A binder for this site has to cover exposed aromatic and aliphatic side chains while accommodating the charged groups around them. Burying nonpolar surface is generally favorable, but a polar group stripped of its water needs a new partner. The target is a DUF6922 domain-containing protein from the Microgenomates group, possibly a single domain of it, and the binder is a 118-residue nanobody. All structures and binding effects here are computed predictions, with no experimental measurements behind them.

Target sequence: MALPKFLQPCFPSYNVKNLDRNLDRKLIITEILNYGTERDLGWLTKTYSKKDLEQVLSKPEKGVWLKDVLAYWQKILGLKINRNDFQKAILDIHPHF

Starting nanobody: QVQLVETGGGLVQPGGSLKLSCAASGSVSGLVARGWYRQAPGKQRELVATMMGGYIINSEDSVKGRFTISRDNAKNTVYLQMNSLKPEDTAVYYCNAYSKEGGAREYWGQGTQVTVSS

The predicted pose of the binder on its target:
């Protein structure tokens, strides 16, 4: 089943019509937790379980996470992300690199 | 900027109830999580409950079922209904909100005292 159109701002590199809720779940959870509004989180939490979110956050995708966002979700969900995994997950958006 | 104002704290007997309110004002459109923390004397501040989309996250099993977080979006207000209060619930209760707007930031209220005593 295709993603709702209102989620498109969370996916600058993808067309949400081409994403699959099951096959692309790690990407979808990651991008919405990173960039989503309250409405987007409402959809996310209706679509995926708390354990699904925790699994994605516990093994965060390399190089895509906003540092303060990942730290916040780790805190409120009571997760202990390995320090090296946390650091490797952080997006470096400085264009001079 | 977001301002958070707690009300509803006070002195209550064991077994009693209180309802805390937290009104948010300012740049509220970026808020994505809202909740309550508490800090008892001599202890670290701890999460009581937070709303994350449709999930409610409670950090302490002993408060599950006694405390209920809710919200009124028209008033930008979250509530903490506390029932069957015990002396160990005595603490300063802080409202918290998380915003992704302006570089991802947590906001805190001033705190409201809840005292459960005979």
């Amino acid at each position: 089943m295709a993603l709702p159109k209102f989620l498109q701002p969370c996916f600058p590199s993808y067309n949400v019509k081409n994403l699959d809720r099951n096959l692309d779940r790690k990407l979808i959870i990651t991008e919405i937790l990173n960039y989503g509004t309250e409405r987007d989180l409402g959809w996310l939490t209706k679509t995926y379980s708390k354990k699904d979110l925790e699994q994605v956050l516990s093994k965060p995708e390399k190089g895509v996470w906003l540092k303060d966002v990942l730290a916040y979700w780790q805190k409120i969900l009571g997760l202990k992300i390995n320090r090296n995994d946390f650091q490797k997950a952080i997006l470096d958006i400085h264009p001079h690199f | 900027q977001v301002q958070l104002v707690e009300t509803g704290g006070g002195l209550v007997q064991p077994g009693g109830s209180l309802k805390l309110s937290c009104a948010a004002s300012g740049s509220v459109s970026g808020l994505v999580a809202r909740g309550w923390y508490r800090q008892a004397p001599g202890k670290q501040r701890e999460l009581v409950a937070t709303m994350m989309g449709g999930y409610i996250i409670n950090s302490e099993d002993s408060v599950k079922g006694r405390f209920t977080i809710s919200r009124d979006n028209a008033k930008n207000t979250v509530y903490l209904q506390m029932n069957s209060l015990k002396p160990e619930d005595t603490a300063v209760y802080y409202c918290n909100a998380y915003s992704k707007e302006g570089g991802a930031r947590e906001y805190w209220g001033q705190g409201t005292q809840v005292t459960v005593s005979s």

Residues are numbered sequentially along each chain, without an antibody numbering scheme. The nanobody's CDR1 meets target L41, Y72 and W73, its CDR2 reaches from T45 to I76 and L77, and its CDR3 lies against Y72 and the backbone around G36. Every mutation is in the binder. Each trial is compared with the working design, the best so far, which is initially the starting sequence.

Trial 1 combines I57→Y, N96→T and Y98→D. I57 in CDR2 rests on target I76 and L77, while in CDR3, N96 grazes target Y72 and Y98 lies against it. If we introduce these mutations, the prediction is looser binding. D98 keeps contact with Y72 and hydrogen-bonds to it, but Y57 and T96 find no lasting partner, and the binder shifts. Lost nonpolar packing may outweigh the new bond.

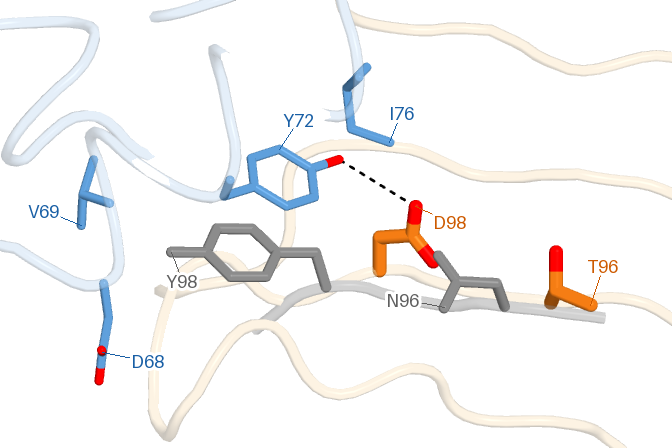
Y98→D and N96→T near target D68, V69, Y72 and I76, with old side chains gray, new ones orange and target residues blue. Throughout, dashed lines are the polar contacts of just the one model drawn; the discussion ignores those that don't recur across predictions.

Trial 2 makes A104→P in CDR3, where alanine only brushes target D68 and V69. This mutation is expected to leave the complex about as stable as before. Proline fits against both residues, but the added contact apparently counts for little, and alanine stays.

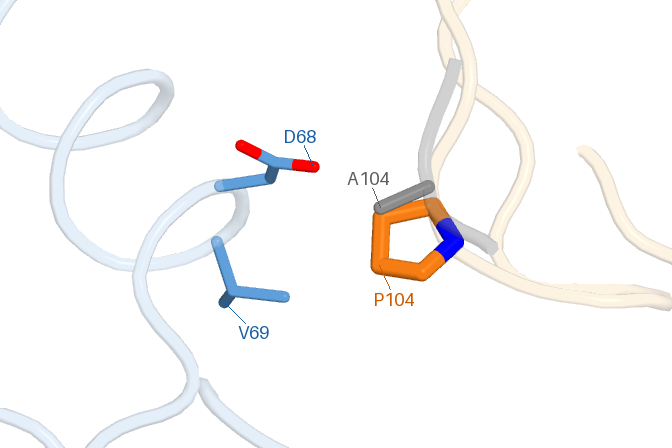
A104→P beside target D68 and V69.

Trial 3 tests A33→Q, Y55→Q and K100→Q. A33 in CDR1 touches target Y72 and W73. Y55 in CDR2 covers target T45, S49 and K50 and hydrogen-bonds to the backbone there, while K100 in CDR3 bonds to the backbone of target I32, L33 and G36. For binding, the set is predicted to be harmful. Q33 keeps both aromatic neighbors and Q100 bonds to G36 and W73, but Q55 touches only T45. Reduced coverage at 55 is one possible cost.

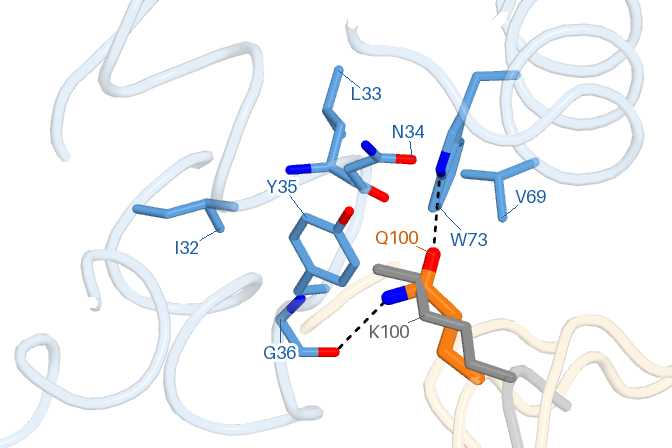
K100→Q with target I32 through G36, V69 and W73.

Trial 4 brings together G54→E, Y55→L and Y98→F. G54 in CDR2 makes a backbone hydrogen bond to target T45, Y55 spans target T45 to K50, and Y98 leans on target Y72. With these in place, the model gives tighter binding. E54 keeps the backbone bond and adds packing on target G42 and K46. L55 retains contact with T45 and K50 without tyrosine's hydrogen bonds, and F98 reaches target V69 as well as Y72. Broader packing plausibly explains the gain, though no single mutation can be credited. All three enter the working design.

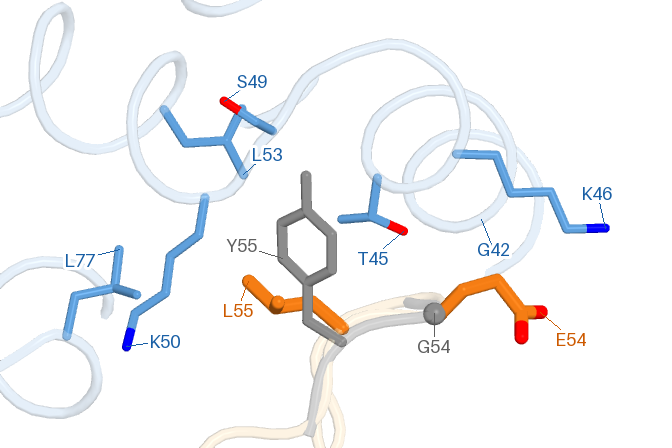
Y55→L and G54→E near target G42, T45, K46 and K50.

Trial 5 applies L55→N, F98→R and A104→S. L55 sits on target T45 and K50, F98 on V69 and Y72, and A104 at the edge of D68 and V69. Together they are expected to weaken the complex greatly. N55 hydrogen-bonds to T45 but leaves K50, R98 leaves V69, and S104 remains peripheral. Binder E54 also loses its hold on target G42, T45 and K46. The new polar bonds seem a poor exchange for this packing.

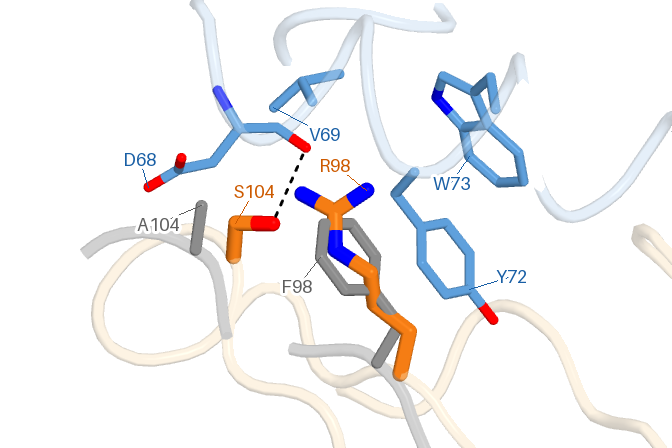
F98→R and A104→S beside target D68, V69, Y72 and W73.

Trial 6 makes L31→I in CDR1, where leucine has only glancing contact with target E38. For binding to the target, the mutation is predicted to be beneficial. Isoleucine is just as marginal a neighbor of E38, so the contacts do not explain the gain, although branching close to the backbone might influence the loop's shape. I31 joins the working design.

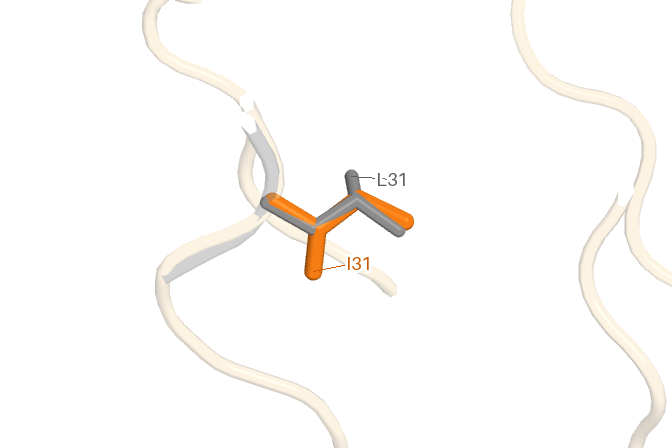
L31→I, with no target residue close enough to be drawn.

Trial 7 tests K100→L. In the working design, this lysine hydrogen-bonds to the backbone of target L33, N34 and G36 and touches V69. If we introduce leucine, we see essentially steady predicted binding. L100 lies against target N34, Y35, G36 and V69, and binder M52 and F98 pick up further nonpolar contacts. Packing apparently compensates for the lost bonds. Lysine is retained.

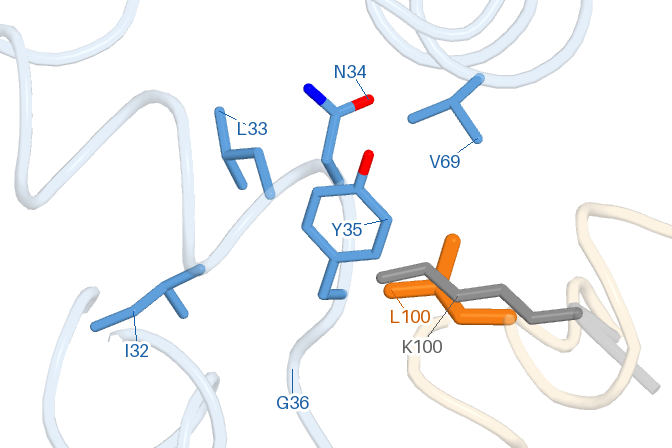
K100→L with target I32 through G36 and V69.

Trial 8 combines T50→R, L55→R and E106→D. T50 in CDR2 touches target I76, and L55 covers target T45 and K50. E106 in CDR3 rests on target Y72 and forms a salt bridge with K75. The expected result is a much weaker complex. R50 still meets I76, and R55 bonds to the backbone of target T45 and Y48 but leaves K50. The shorter D106 scarcely reaches either partner. Adding positive charge near the target's lysines may contribute to the loss.

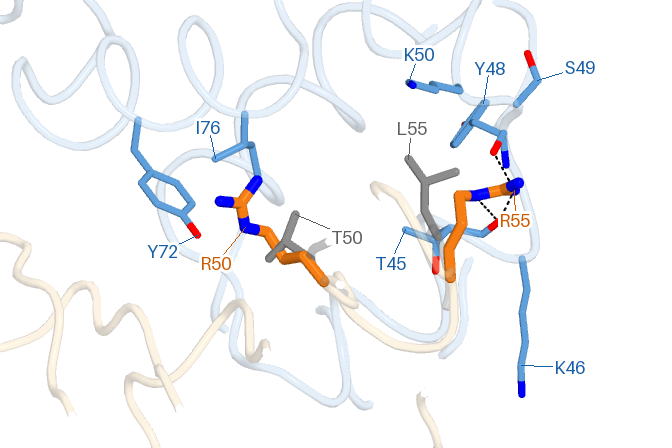
L55→R and T50→R with target T45, Y48, K50, Y72 and I76.

Trial 9 introduces R34→E, L55→K and F98→I. R34 in CDR1 forms a salt bridge with target E38, while L55 lies on target T45 and K50, and F98 on V69 and Y72. For binding, this combination is predicted to be very harmful. E34 has no stable partner, K55 keeps only T45, and I98 only Y72. Binder E54 loses its bond to T45. Both new charges have like-charged target residues nearby, so repulsion may compound the reduced packing.

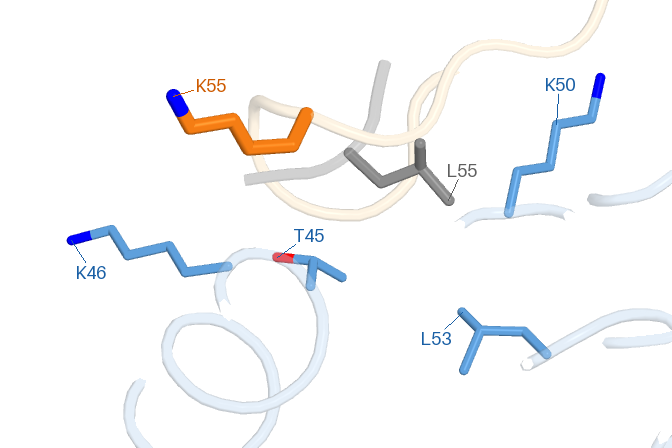
L55→K near target T45, K46, K50 and L53.

Trial 10 makes I57→Y, F98→Y and K100→S. I57 contacts target I76 and L77, F98 contacts V69 and Y72, and K100 bonds to the target backbone around N34. If we make these changes, modelled binding becomes far looser. Y57 adds target K50, Y98 trades V69 for W73, and S100 hardly reaches G36. Binder V32 and A33 both lose target W73. Serine seems to replace lysine's bonds with nothing, and the tyrosines may disturb the neighboring fit.

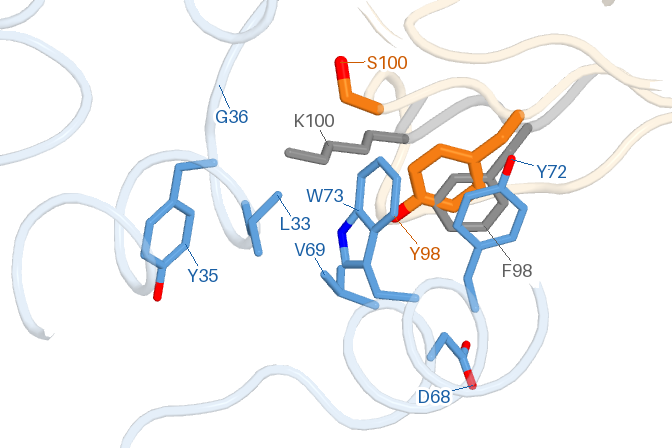
K100→S and F98→Y with target G36, V69, Y72 and W73.

Trial 11 repeats A104→P on the current working design, whose alanine still only skims target D68 and V69. The complex is expected to be essentially unchanged in strength. P104 settles on V69, while binder T50 loses target I76. Proline appears tolerated, but it is not adopted.

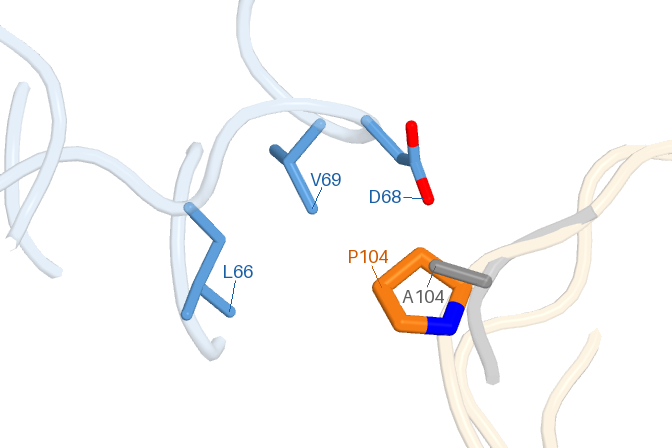
A104→P near target L66, D68 and V69.

Trial 12 tests V32→I, A33→E and E54→Q. V32 in CDR1 nestles against target T37, L41 and W73, A33 against Y72 and W73, and E54 against G42, T45 and K46. For binding, the predicted effect is strongly unfavorable. Each replacement keeps its predecessor's contacts, and E33 adds a hydrogen bond to Y72, but binder K100 loses its bonds to the target backbone. The contacts explain this poorly. Burying a carboxylate against aromatic rings could be costly, as could removing the negative charge near target K46.

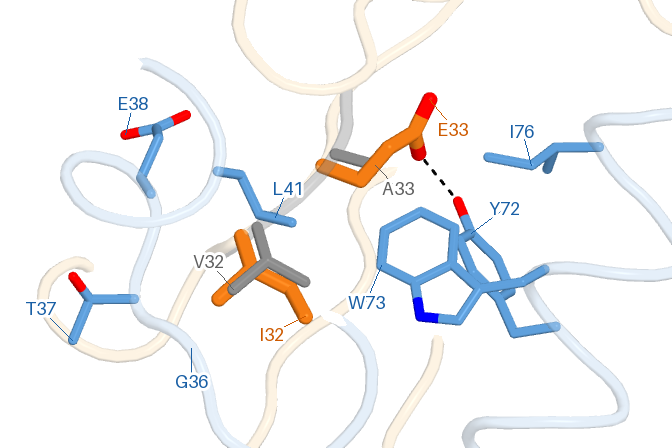
V32→I and A33→E with target T37, L41, Y72 and W73.

Trial 13 combines M52→I, I57→F and F98→R. M52 in CDR2 touches target W73 and I76, I57 touches I76 and L77, and F98 touches V69 and Y72. If we introduce all three, predicted binding falls sharply. I52 exchanges I76 for target L41, F57 adds target K50, and R98 gives up V69. Binder V32 and A33 again part from W73. As in trial 10, an aromatic residue at 57 gains a contact while the design suffers, perhaps because the surrounding fit is disrupted.

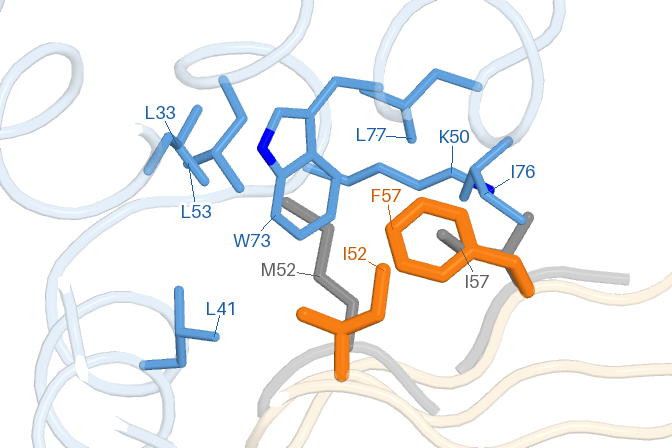
M52→I and I57→F with target L41, K50, W73, I76 and L77.

Trial 14 applies R34→Y, L55→N and E106→I. R34 pairs with target E38, L55 rests on target T45 and K50, and E106 meets target Y72 and K75. These mutations are expected to weaken the complex severely. Y34 makes no persistent contact and I106 keeps only Y72, so both salt bridges disappear. N55 bonds to T45 while binder E54 loses its contacts. The same happens in trial 5, which suggests that asparagine at 55 unsettles its neighbor.

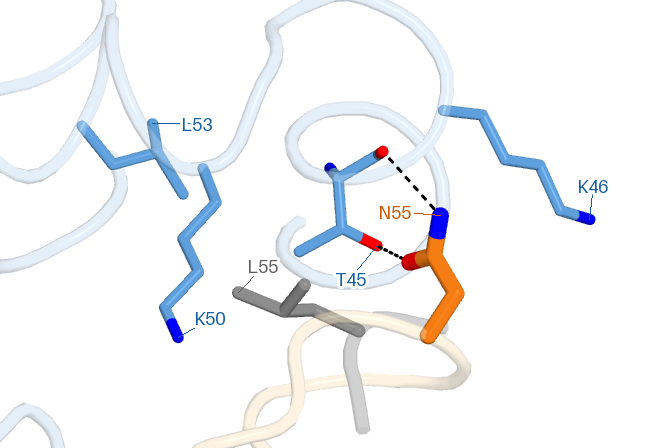
L55→N near target T45, K46, K50 and L53.

Trial 15 makes M52→I, G53→E and N96→T. M52 lies on target W73 and I76. G53 in CDR2 is in slight contact with target L41, G42 and T45, as N96 is with Y72. For binding, the set is predicted to be detrimental. I52 again trades I76 for L41, E53 presses on target E38 and G42, and T96 has no regular partner. Binder E54 gains a salt bridge with target K46, but V32 and A33 lose W73. Placing one glutamate against another may be part of the penalty.

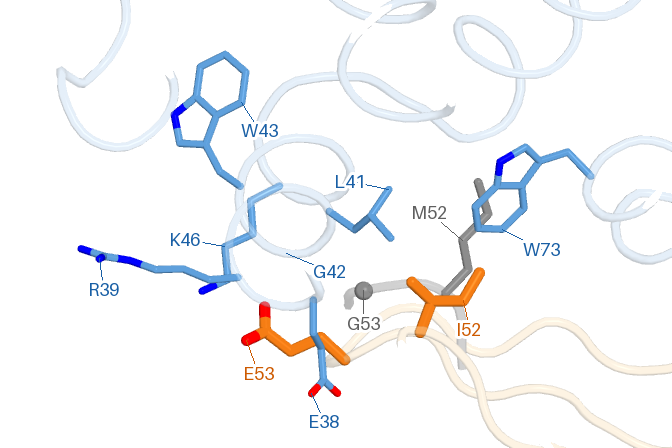
M52→I and G53→E with target E38, L41, G42, K46 and W73.

Trial 16 isolates N96→T, at a position that only grazes target Y72. With threonine in place, computed binding holds about steady. The faint contact vanishes, and binder T50 loses target I76. This suggests that the loss in trial 15 owes more to position 52 or 53. Asparagine stays.

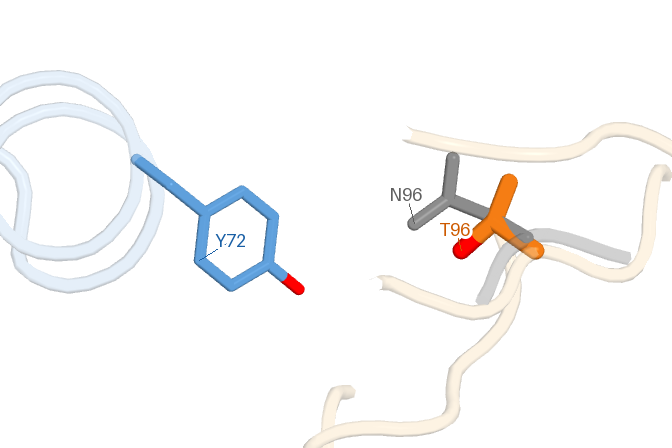
N96→T near target Y72.

Trial 17 tests E106→Q, replacing the glutamate that lies on target Y72 and pairs with K75. The mutation is expected to leave the complex about as strong. Q106 keeps the packing on Y72 without the salt bridge, and binder M52 loses target I76. The ion pair seems to contribute little, as is common when water competes for both charges. The working design keeps E106.

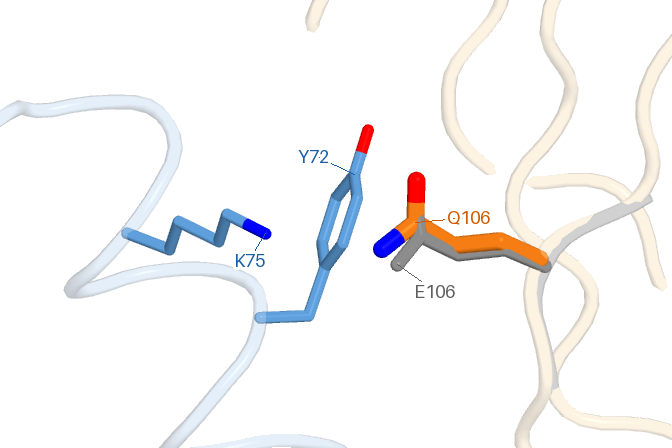
E106→Q beside target Y72 and K75.

Trial 18 combines M52→P, K100→L and A104→P. M52 contacts target W73 and I76, K100 bonds to the backbone of target L33, N34 and G36, and A104 brushes D68 and V69. For binding, the combination is predicted to be beneficial. P52 rests on W73, L100 on target Y35, and P104 on target L66, D68 and V69. Framework residue Y37 gains packing on target K75, although binder V32 and A33 lose W73. K100→L and A104→P are each neutral alone, so the gain may come from P52 or from cooperation among the mutations, perhaps as prolines stiffen the loops. All three are carried forward.

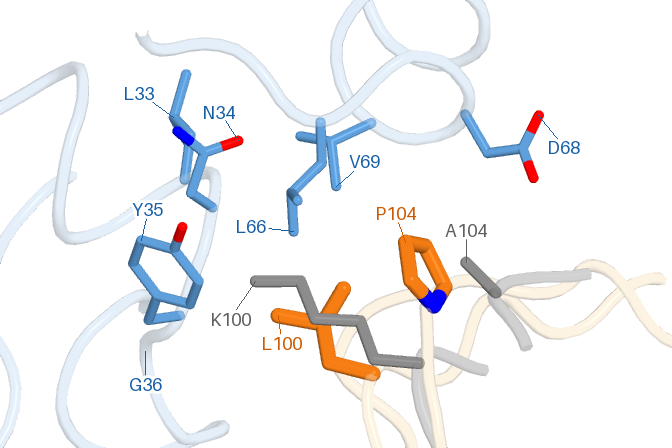
K100→L and A104→P with target Y35, L66, D68 and V69.

Trial 19 introduces V32→F, I57→P and P104→L. V32 now touches target L41, I57 covers I76 and L77, and P104 spans L66, D68 and V69. If we make these changes, the prediction is much looser binding. F32 reaches target T37, L41 and Y72, but P57 scarcely meets I76 and L104 keeps only D68. The binder shifts, and its framework residues Y37 and L47 lose target K75 and I76. The larger ring may displace the binder just as its packing elsewhere thins.

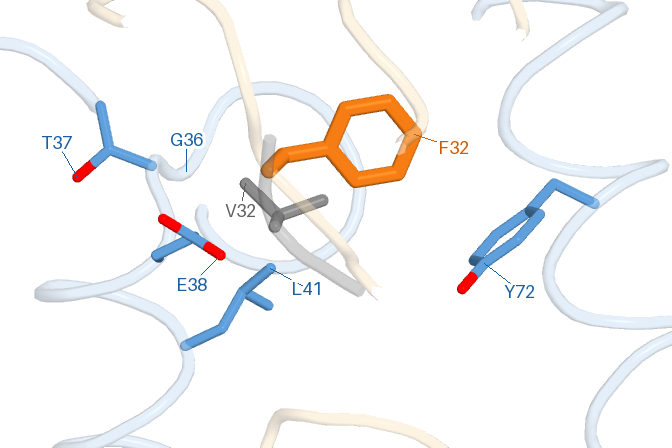
V32→F with target T37, E38, L41 and Y72.

The best design overall is that of trial 18, carrying L31→I, M52→P, G54→E, Y55→L, Y98→F, K100→L and A104→P. It is predicted to bind far better than the starting nanobody, and its interface is modelled with confidence.

Final sequence: QVQLVETGGGLVQPGGSLKLSCAASGSVSGIVARGWYRQAPGKQRELVATMPGELIINSEDSVKGRFTISRDNAKNTVYLQMNSLKPEDTAVYYCNAFSLEGGPREYWGQGTQVTVSS

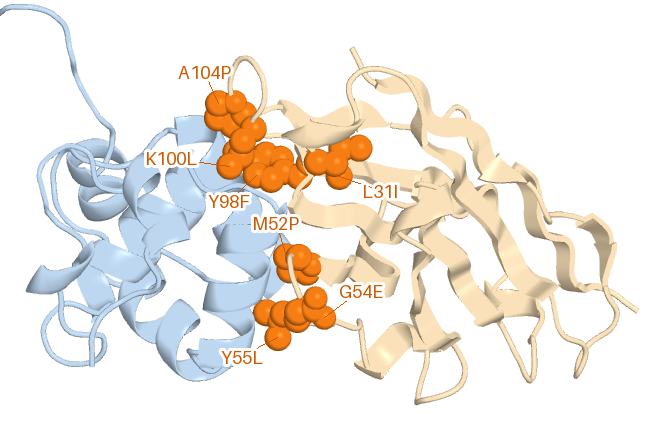
The final complex, with the target pale blue, the binder pale orange and side chains that differ from the start as orange spheres.

For this target, the predictions favor closely fitted, largely nonpolar side chains. Binder F98 covers target V69 and Y72, small V32 and A33 meet L41 and Y72, and I57 lies on I76 and L77, supported at I76 by T50 and L47. On the helix bearing target T45, the favored pair is E54, with its backbone hydrogen bond and contact with K46, and the aliphatic L55. P52, L100 and P104 are favored as a set, against target W73, Y35 and the L66 to V69 stretch. I31 helps for reasons the contacts do not reveal. Binder Y37 and E106 meet target K75, but position 106 tolerates a neutral side chain of similar length.

The predictions disfavor designs with polar or positive residues at 55, charged residues at 98, aromatic residues or proline at 57, larger residues at 32 and 33, or a replacement for R34. They also caution against an acidic side chain at 53, beside target E38. These warnings come from combined mutations, so individual penalties remain uncertain. Across the trials, an added hydrogen bond or contact is a poor guide to predicted affinity unless the rest of the interface fits around it.